# Side-Chain Recognition Between a Minibinder and CysO

The target is the sulfur carrier protein CysO, and the starting design is a helical minibinder of 88 residues.

Target sequence: MSVTVSIPTILRPHTGGEKRVTASGDTLEAVISDLEANYSGISERLVDPANPGKLHRFVNIYVNDEDVRFSGGLATEIADGDSVTILPAVAGG

Starting design: SNLSKAEKREIAVDLAEGVIKIALSYLAKGYIDDPKLERALEKLKEAMAKGAPNKILIRELKIIRDAMAKVDKNLAKTIQSAIQLLQQ

This is the structural model for those sequences.
Amino acid sequence: MSVTVSIPTILRPHTGGEKRVTASGDTLEAVISDLEANYSGISERLVDPANPGKLHRFVNIYVNDEDVRFSGGLATEIADGDSVTILPAVAGG
Amino acid sequence: SNLSKAEKREIAVDLAEGVIKIALSYLAKGYIDDPKLERALEKLKEAMAKGAPNKILIRELKIIRDAMAKVDKNLAKTIQSAIQLLQQ
């Protein structure tokens, strides 16, 4: 199983500068675990360390251009060939 | 705090590319029907391709932010972050 993950500029130090990477997993959580196995430190930017099972509050994730908050968050099902887009979100002050 | 103006613009343009992709998908799916949004997305895409000044990008991003706030407040926050980076 293979999905394409678009890495925003602010996270590219974790991927050695790669803008797009390939990952495996049948849920978003599994995909993030696979990313962490290859790119140490990236998971803590994507998952809330204080509340495992929830996305980090400063990130939005889209699967096939749909906000995963409407499809089960980290439990969102991932199919072969899916596109994952990571977009940083900054809480307003 | 150590980012140059060029690096801030690179980050903002990267955010804007993702925003354009998602917003165009929302238009195609009928989640929003807003001709001003469609025109602003086209203008932003063209301006980025031509290397237009930050002020031009900011103008279009503000239109897109206001439209997206009606249907995706989290995306609107991403757009606001891009605007703030360009205002440096």

All structures and outcomes here are computed, and none has been confirmed by experiment.

The binder meets the target mainly through its first and fourth helices. Helix 1 runs from target Thr9, Ile10 and Arg12, past Pro88, to the acidic loop residues Asp65 and Glu66. Helix 4 and the loop before it face the target strand bearing Asn60 and Tyr62 and reach Val90 in the target's tail. Each variant is built on the running best, initially the starting design.

## 1. p.Asp72Arg

Binder Asp72, in the loop before helix 4, hydrogen bonds to target Tyr62 and lies near the like charge of target Asp67. If the binder is given p.Asp72Arg, it is expected to bind far worse.

The variant cannot be placed reliably on the target. Arginine might seem a natural partner for Asp67, but it is much longer and cannot accept a hydrogen bond from tyrosine, which may matter more.

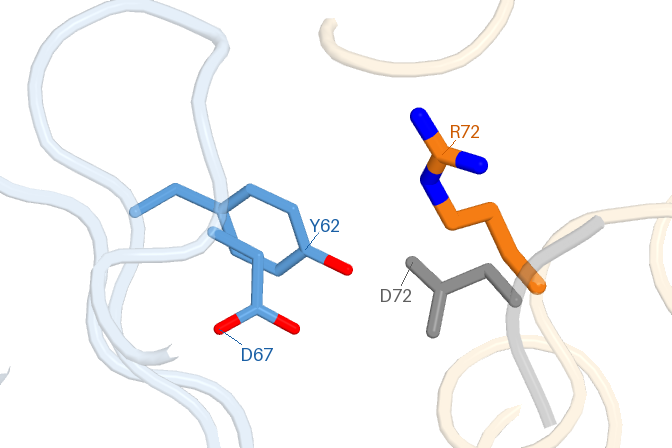
The p.Asp72Arg change beside target Tyr62 and Asp67, with the old side chain gray, the new one orange and target residues blue. Each close-up shows one of several predicted models, with close polar atoms joined by dashes; the text follows the consensus of the predictions, so the two can differ.

## 2. p.Val71Ile and p.Ser81Glu

Binder Val71 in helix 3 has no lasting target contact, while Ser81 in helix 4 rests against target Val90. Together, p.Val71Ile and p.Ser81Glu are predicted to weaken binding.

Ile71 stays out of the interface, and Glu81 lies against target Ala89 instead. A carboxylate may be poorly suited to this nonpolar stretch, although the larger residue at 71 could also disturb the binder's own packing.

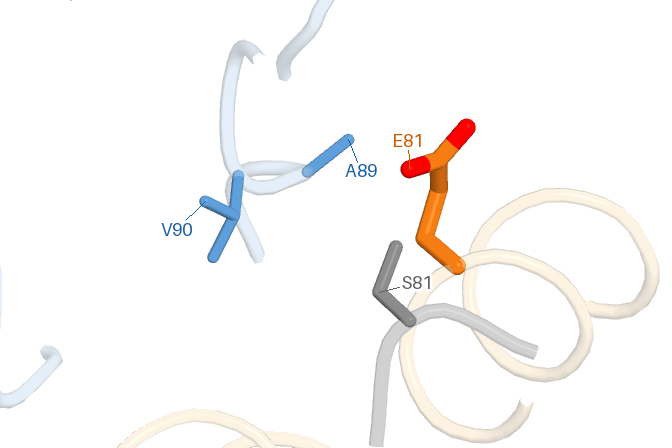
The p.Ser81Glu change with target Ala89 and Val90.

## 3. p.Lys21Met

Binder Lys21 in helix 1 lies against target Asp65, forms a salt bridge with it and hydrogen bonds to target Thr85. With p.Lys21Met, modelled binding weakens.

Met21 only grazes Asp65. Methionine keeps much of lysine's length but lacks its ammonium group, so the loss of both polar interactions is the likely cause.

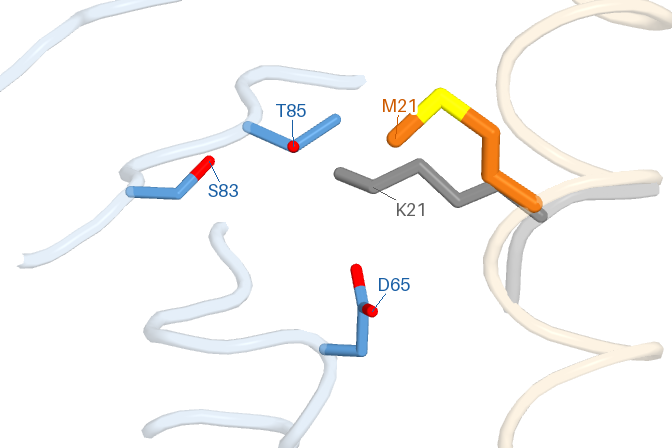
The p.Lys21Met change with target Asp65, Ser83 and Thr85.

## 4. p.Leu15Trp and p.Ser25Arg

In binder helix 1, Leu15 rests on target Pro88 and Ser25 on target Asp65. The computed verdict on p.Leu15Trp with p.Ser25Arg is greatly reduced binding.

No dependable arrangement of the complex emerges. Both changes add bulk where the helix already touches the target, so crowding is plausible, but the blame cannot be assigned to either alone.

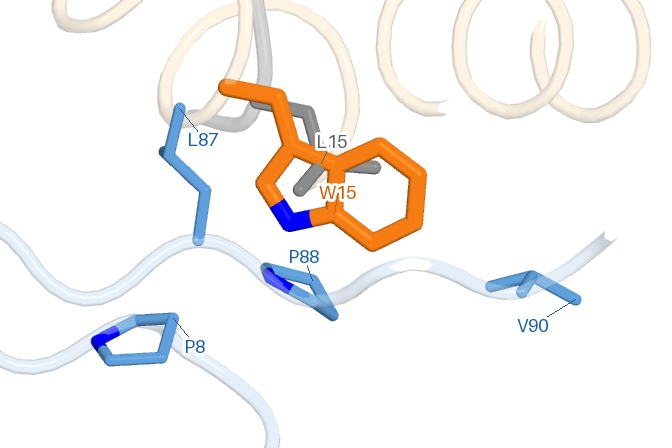
The p.Leu15Trp change among target Pro8, Leu87, Pro88 and Val90.

## 5. p.Glu17Asp

Binder Glu17 in helix 1 forms a salt bridge with target Lys19. Shortening it through p.Glu17Asp has essentially no effect on predicted binding, and the change is not kept.

Asp17 makes no persistent contact with the target. The bridge therefore seems to contribute little, as is common for ion pairs that compete with water.

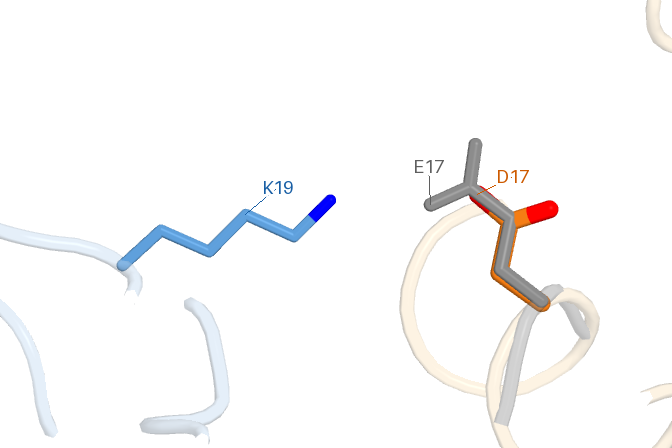
The p.Glu17Asp change with target Lys19.

## 6. p.Asp14Glu and p.Ile22Ala

In helix 1, binder Asp14 hydrogen bonds to the backbone and side chain of target Thr9 and pairs with target Arg12. Binder Ile22 packs against target Tyr62 and Asp65. Benchmarked against the running best, the variant with p.Asp14Glu and p.Ile22Ala ranks lower for predicted binding.

The binder sits differently. Glu14 retains the polar interactions and also reaches target Pro8, Leu87 and Pro88, whereas Ala22 loses touch with the target. The cost may come from the missing isoleucine packing, from accommodating the longer acid, or from both.

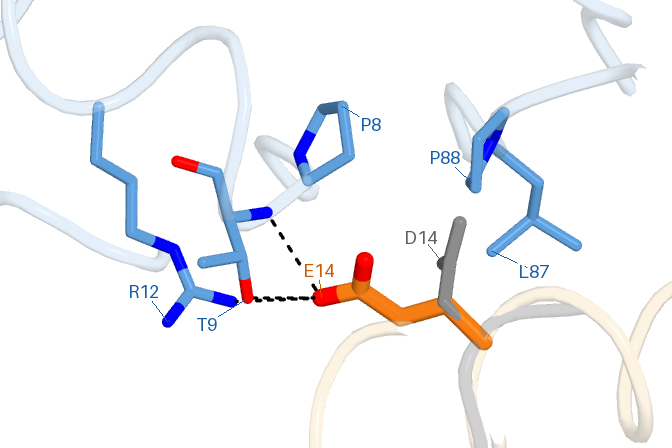
The p.Asp14Glu change, with the old binder laid onto the new pose, among target Pro8, Thr9, Arg12, Leu87 and Pro88.

## 7. p.Ser25Gly

Binder Ser25 sits against target Asp65 from late in helix 1. Given p.Ser25Gly, the binder is expected to bind the target worse.

Gly25 scarcely reaches Asp65. Elsewhere, binder Lys21 gains a hydrogen bond to target Ser83, and binder Ser81 leaves target Val90. Glycine probably costs some local packing, and its flexibility may also loosen the helix.

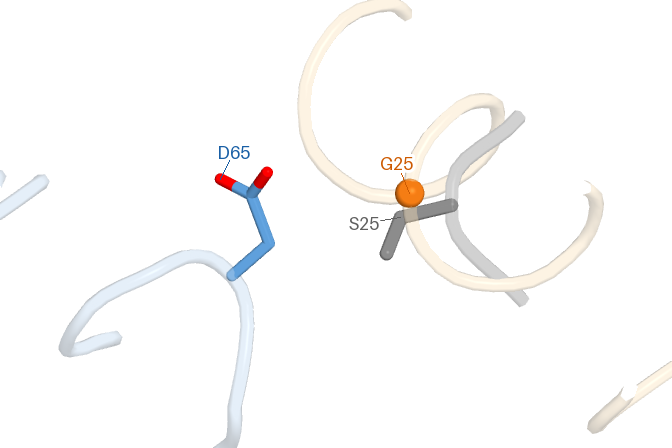
The p.Ser25Gly change with target Asp65.

## 8. p.Gly18Ile

Binder Gly18, midway along helix 1, makes only glancing contact with target Leu87. The p.Gly18Ile change is predicted to weaken binding severely.

The variant finds no convincing position on the target. A likely reading is that the absence of a side chain lets the helix approach the target strand closely, leaving no room for a branched isoleucine.

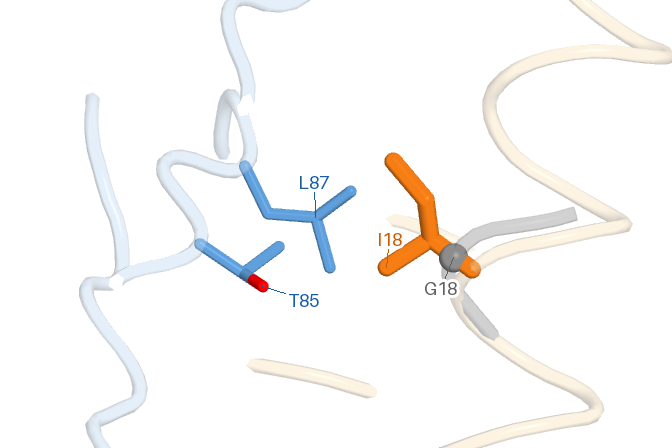
The p.Gly18Ile change with target Thr85 and Leu87.

## 9. p.Leu3Tyr

Binder Leu3 lies in the loop before helix 1 and has no regular partner on the target. With p.Leu3Tyr, predicted binding improves, and this variant becomes the running best.

Tyr3 just brushes target Ile10. The ring may cover a little nonpolar surface at the edge of the site, but so light a contact does not fully explain the gain.

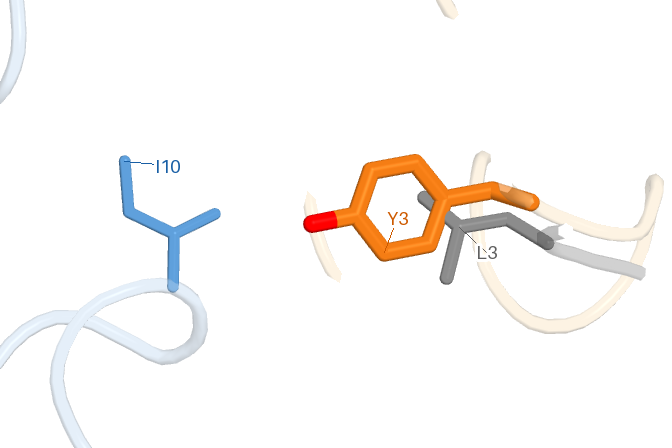
The p.Leu3Tyr change with target Ile10.

## 10. p.Thr78Val

Binder Thr78 in helix 4 hydrogen bonds to target Asn60 and to the backbone of target Pro88. The computed verdict on p.Thr78Val is improved binding, and the change joins Tyr3 in the running best.

Val78 packs against target Leu87, and binder Ser81 gains contact with target Ala89. Valine has nearly the shape of threonine, with a methyl replacing the hydroxyl. Nonpolar packing here appears to be worth more than hydrogen bonds that must first displace water.

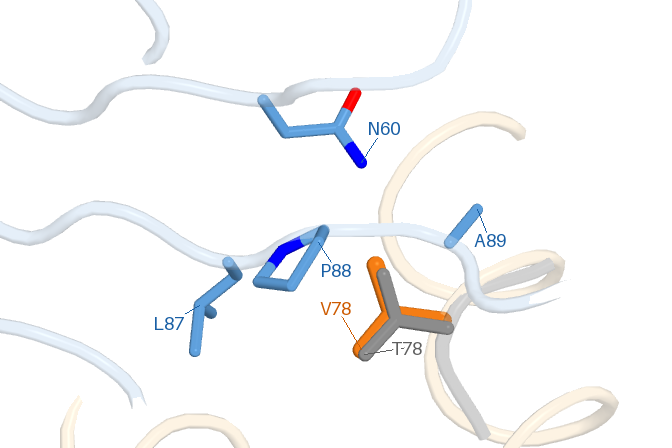
The p.Thr78Val change with target Asn60, Leu87, Pro88 and Ala89.

## 11. p.Asp14Tyr and p.Leu75Gly

Binder Asp14 engages target Thr9 and Arg12, while Leu75 in helix 4 leans on target Tyr62. The pairing of p.Asp14Tyr and p.Leu75Gly is modelled as unfavorable for binding.

Tyr14 instead hydrogen bonds to the backbone of target Ser6 and Ile86 and lies against Ile7, Pro8 and Leu87. Gly75 hardly meets Tyr62, and binder Tyr31 loses its packing against target Glu66. The new contacts apparently fail to repay the losses, though the two changes cannot be judged separately.

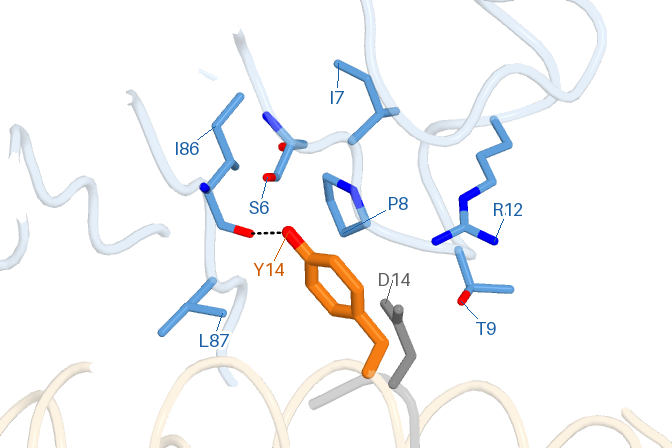
The p.Asp14Tyr change with target Ser6, Ile7, Pro8, Thr9, Arg12, Ile86 and Leu87.

## 12. p.Ser25Gly and p.Asp72Glu

Binder Ser25 touches target Asp65, and binder Asp72 hydrogen bonds to target Tyr62 near Asp67. Set against the running best, the variant with p.Ser25Gly and p.Asp72Glu ranks lower for computed binding.

Gly25 has no stable contact. Glu72 keeps both the hydrogen bond and the nearby like charge, and binder Asn74 gains a backbone hydrogen bond to target Asn60. Since p.Ser25Gly alone is unfavorable in the starting design, it may account for this result too.

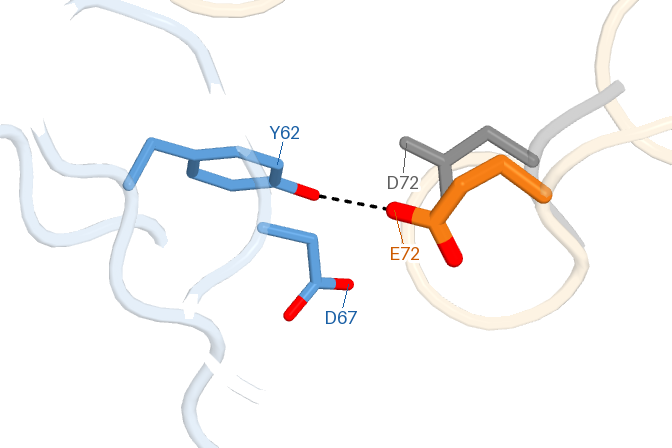
The p.Asp72Glu change with target Tyr62 and Asp67.

## 13. p.Lys21Glu

In the running best, binder Lys21 pairs with target Asp65 and both touches and hydrogen bonds to target Thr85. If the binder receives p.Lys21Glu, it is expected to bind far worse.

Glu21 brings its negative charge against Asp65, and binder Ser81 loses contact with target Ala89. Taken with the milder loss from methionine, this suggests that removing the positive charge forfeits an attraction and reversing it adds repulsion.

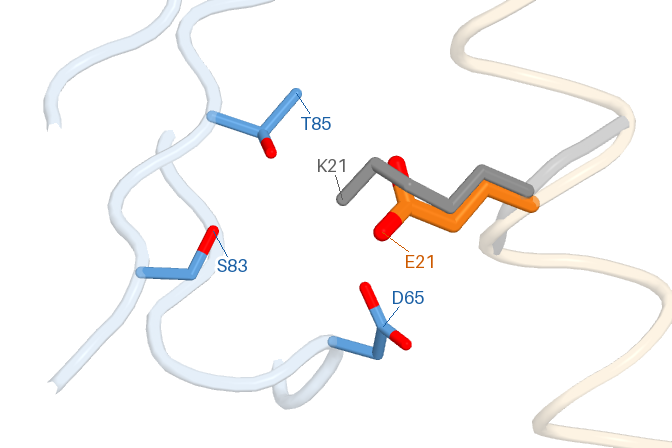
The p.Lys21Glu change with target Asp65, Ser83 and Thr85.

## 14. p.Leu75Trp and p.Val78Leu

On neighboring turns of helix 4, binder Leu75 meets target Tyr62 and binder Val78 meets target Leu87. Together, p.Leu75Trp and p.Val78Leu are predicted to weaken binding greatly.

Trp75 spans Tyr62 and Leu87, and Leu78 still touches Leu87. Binder Asp14 and Lys21 gain contacts with target Pro8 and Ser83, respectively. However, binder Asp14 loses a hydrogen bond to target Thr9, Asp72 loses its bond to target Tyr62, and Tyr31 no longer packs against target Glu66. The combined bulk probably pushes the interface out of register.

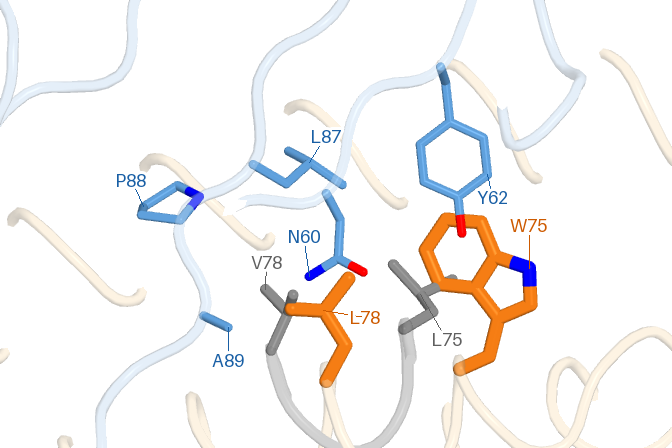
The p.Leu75Trp and p.Val78Leu changes with target Asn60, Tyr62, Leu87, Pro88 and Ala89.

## 15. p.Tyr31Ser and p.Ser81Leu

Binder Tyr31, in a loop, touches and hydrogen bonds to target Glu66. Binder Ser81 lies against target Ala89 and Val90, bonding to the latter's backbone. With p.Tyr31Ser and p.Ser81Leu, predicted binding holds about steady, and neither change is kept.

Ser31 loses the Glu66 contacts, while Leu81 gives up the hydrogen bond and extends its packing to target Ala91. A gain may offset a loss, or both changes may matter little.

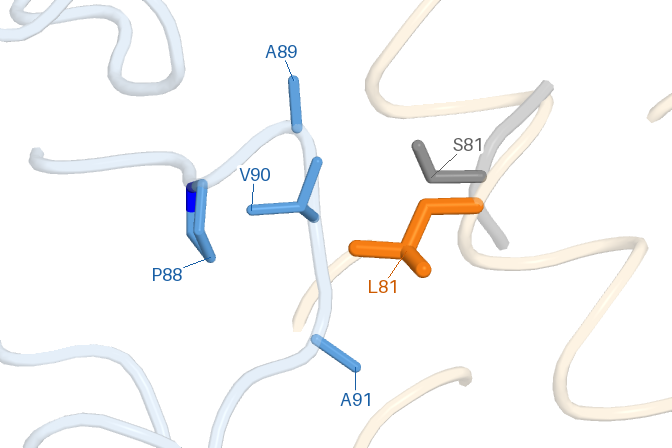
The p.Ser81Leu change with target Pro88, Ala89, Val90 and Ala91.

## 16. p.Glu42Lys and p.Lys77Glu

Binder Glu42 in helix 2 has no sustained target contact, and Lys77 in helix 4 only skims target Ala89. The computed verdict on p.Glu42Lys with p.Lys77Glu is improved binding, and both enter the running best.

Lys42 remains without a partner and Glu77 still only skims Ala89, so the contacts do not explain the gain. Redistributing charge might help the binder's fold or its longer-range electrostatics, but neither change can be credited alone.

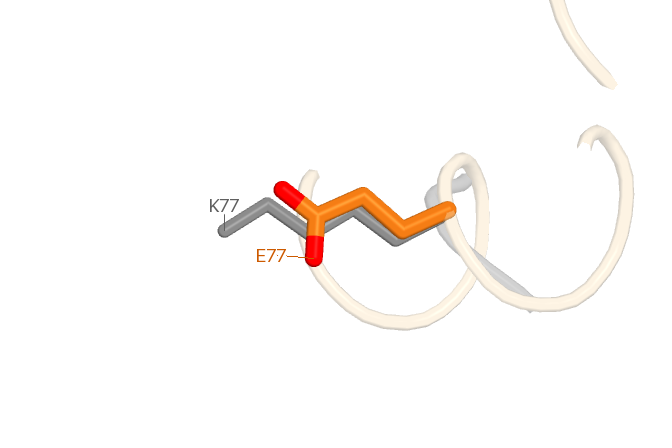
The p.Lys77Glu change, with no target residue near enough to be drawn.

## The final design and what CysO asks of a binder

The overall best design carries p.Leu3Tyr, p.Glu42Lys, p.Lys77Glu and p.Thr78Val. It is predicted to bind far better than the starting design, and its interface is modelled with confidence.

Final design: SNYSKAEKREIAVDLAEGVIKIALSYLAKGYIDDPKLERALKKLKEAMAKGAPNKILIRELKIIRDAMAKVDKNLAEVIQSAIQLLQQ

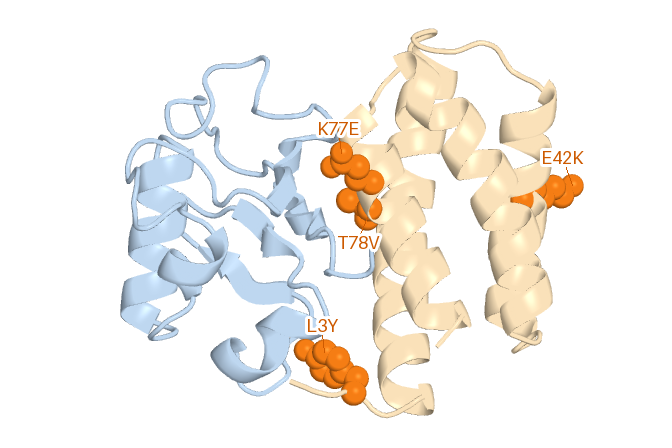
The final complex, with the target pale blue, the binder pale orange and side chains that differ from the start as orange spheres.

Along helix 1, the predictions favor a positive side chain at binder position 21, facing target Asp65 and Thr85, glycine at 18 opposite target Leu87, and serine over glycine at 25. The best design also keeps Asp14 for target Thr9 and Arg12, and aliphatic packing from Ile11, Leu15 and Ile22, although no variant isolates their contributions.

On the other side of the interface, the predictions favor keeping an acidic hydrogen-bond acceptor at binder position 72 for target Tyr62, and a compact nonpolar residue at 78 for target Leu87 and Ala89. Binder Tyr3 and the Lys42 and Glu77 pair help for less evident reasons, while the salt bridge from position 17 appears dispensable.

The changes to avoid are those with the largest predicted losses: charge reversal at 21 or 72, a bulky residue at 18, and joint enlargement of 15 and 25 or of 75 and 78.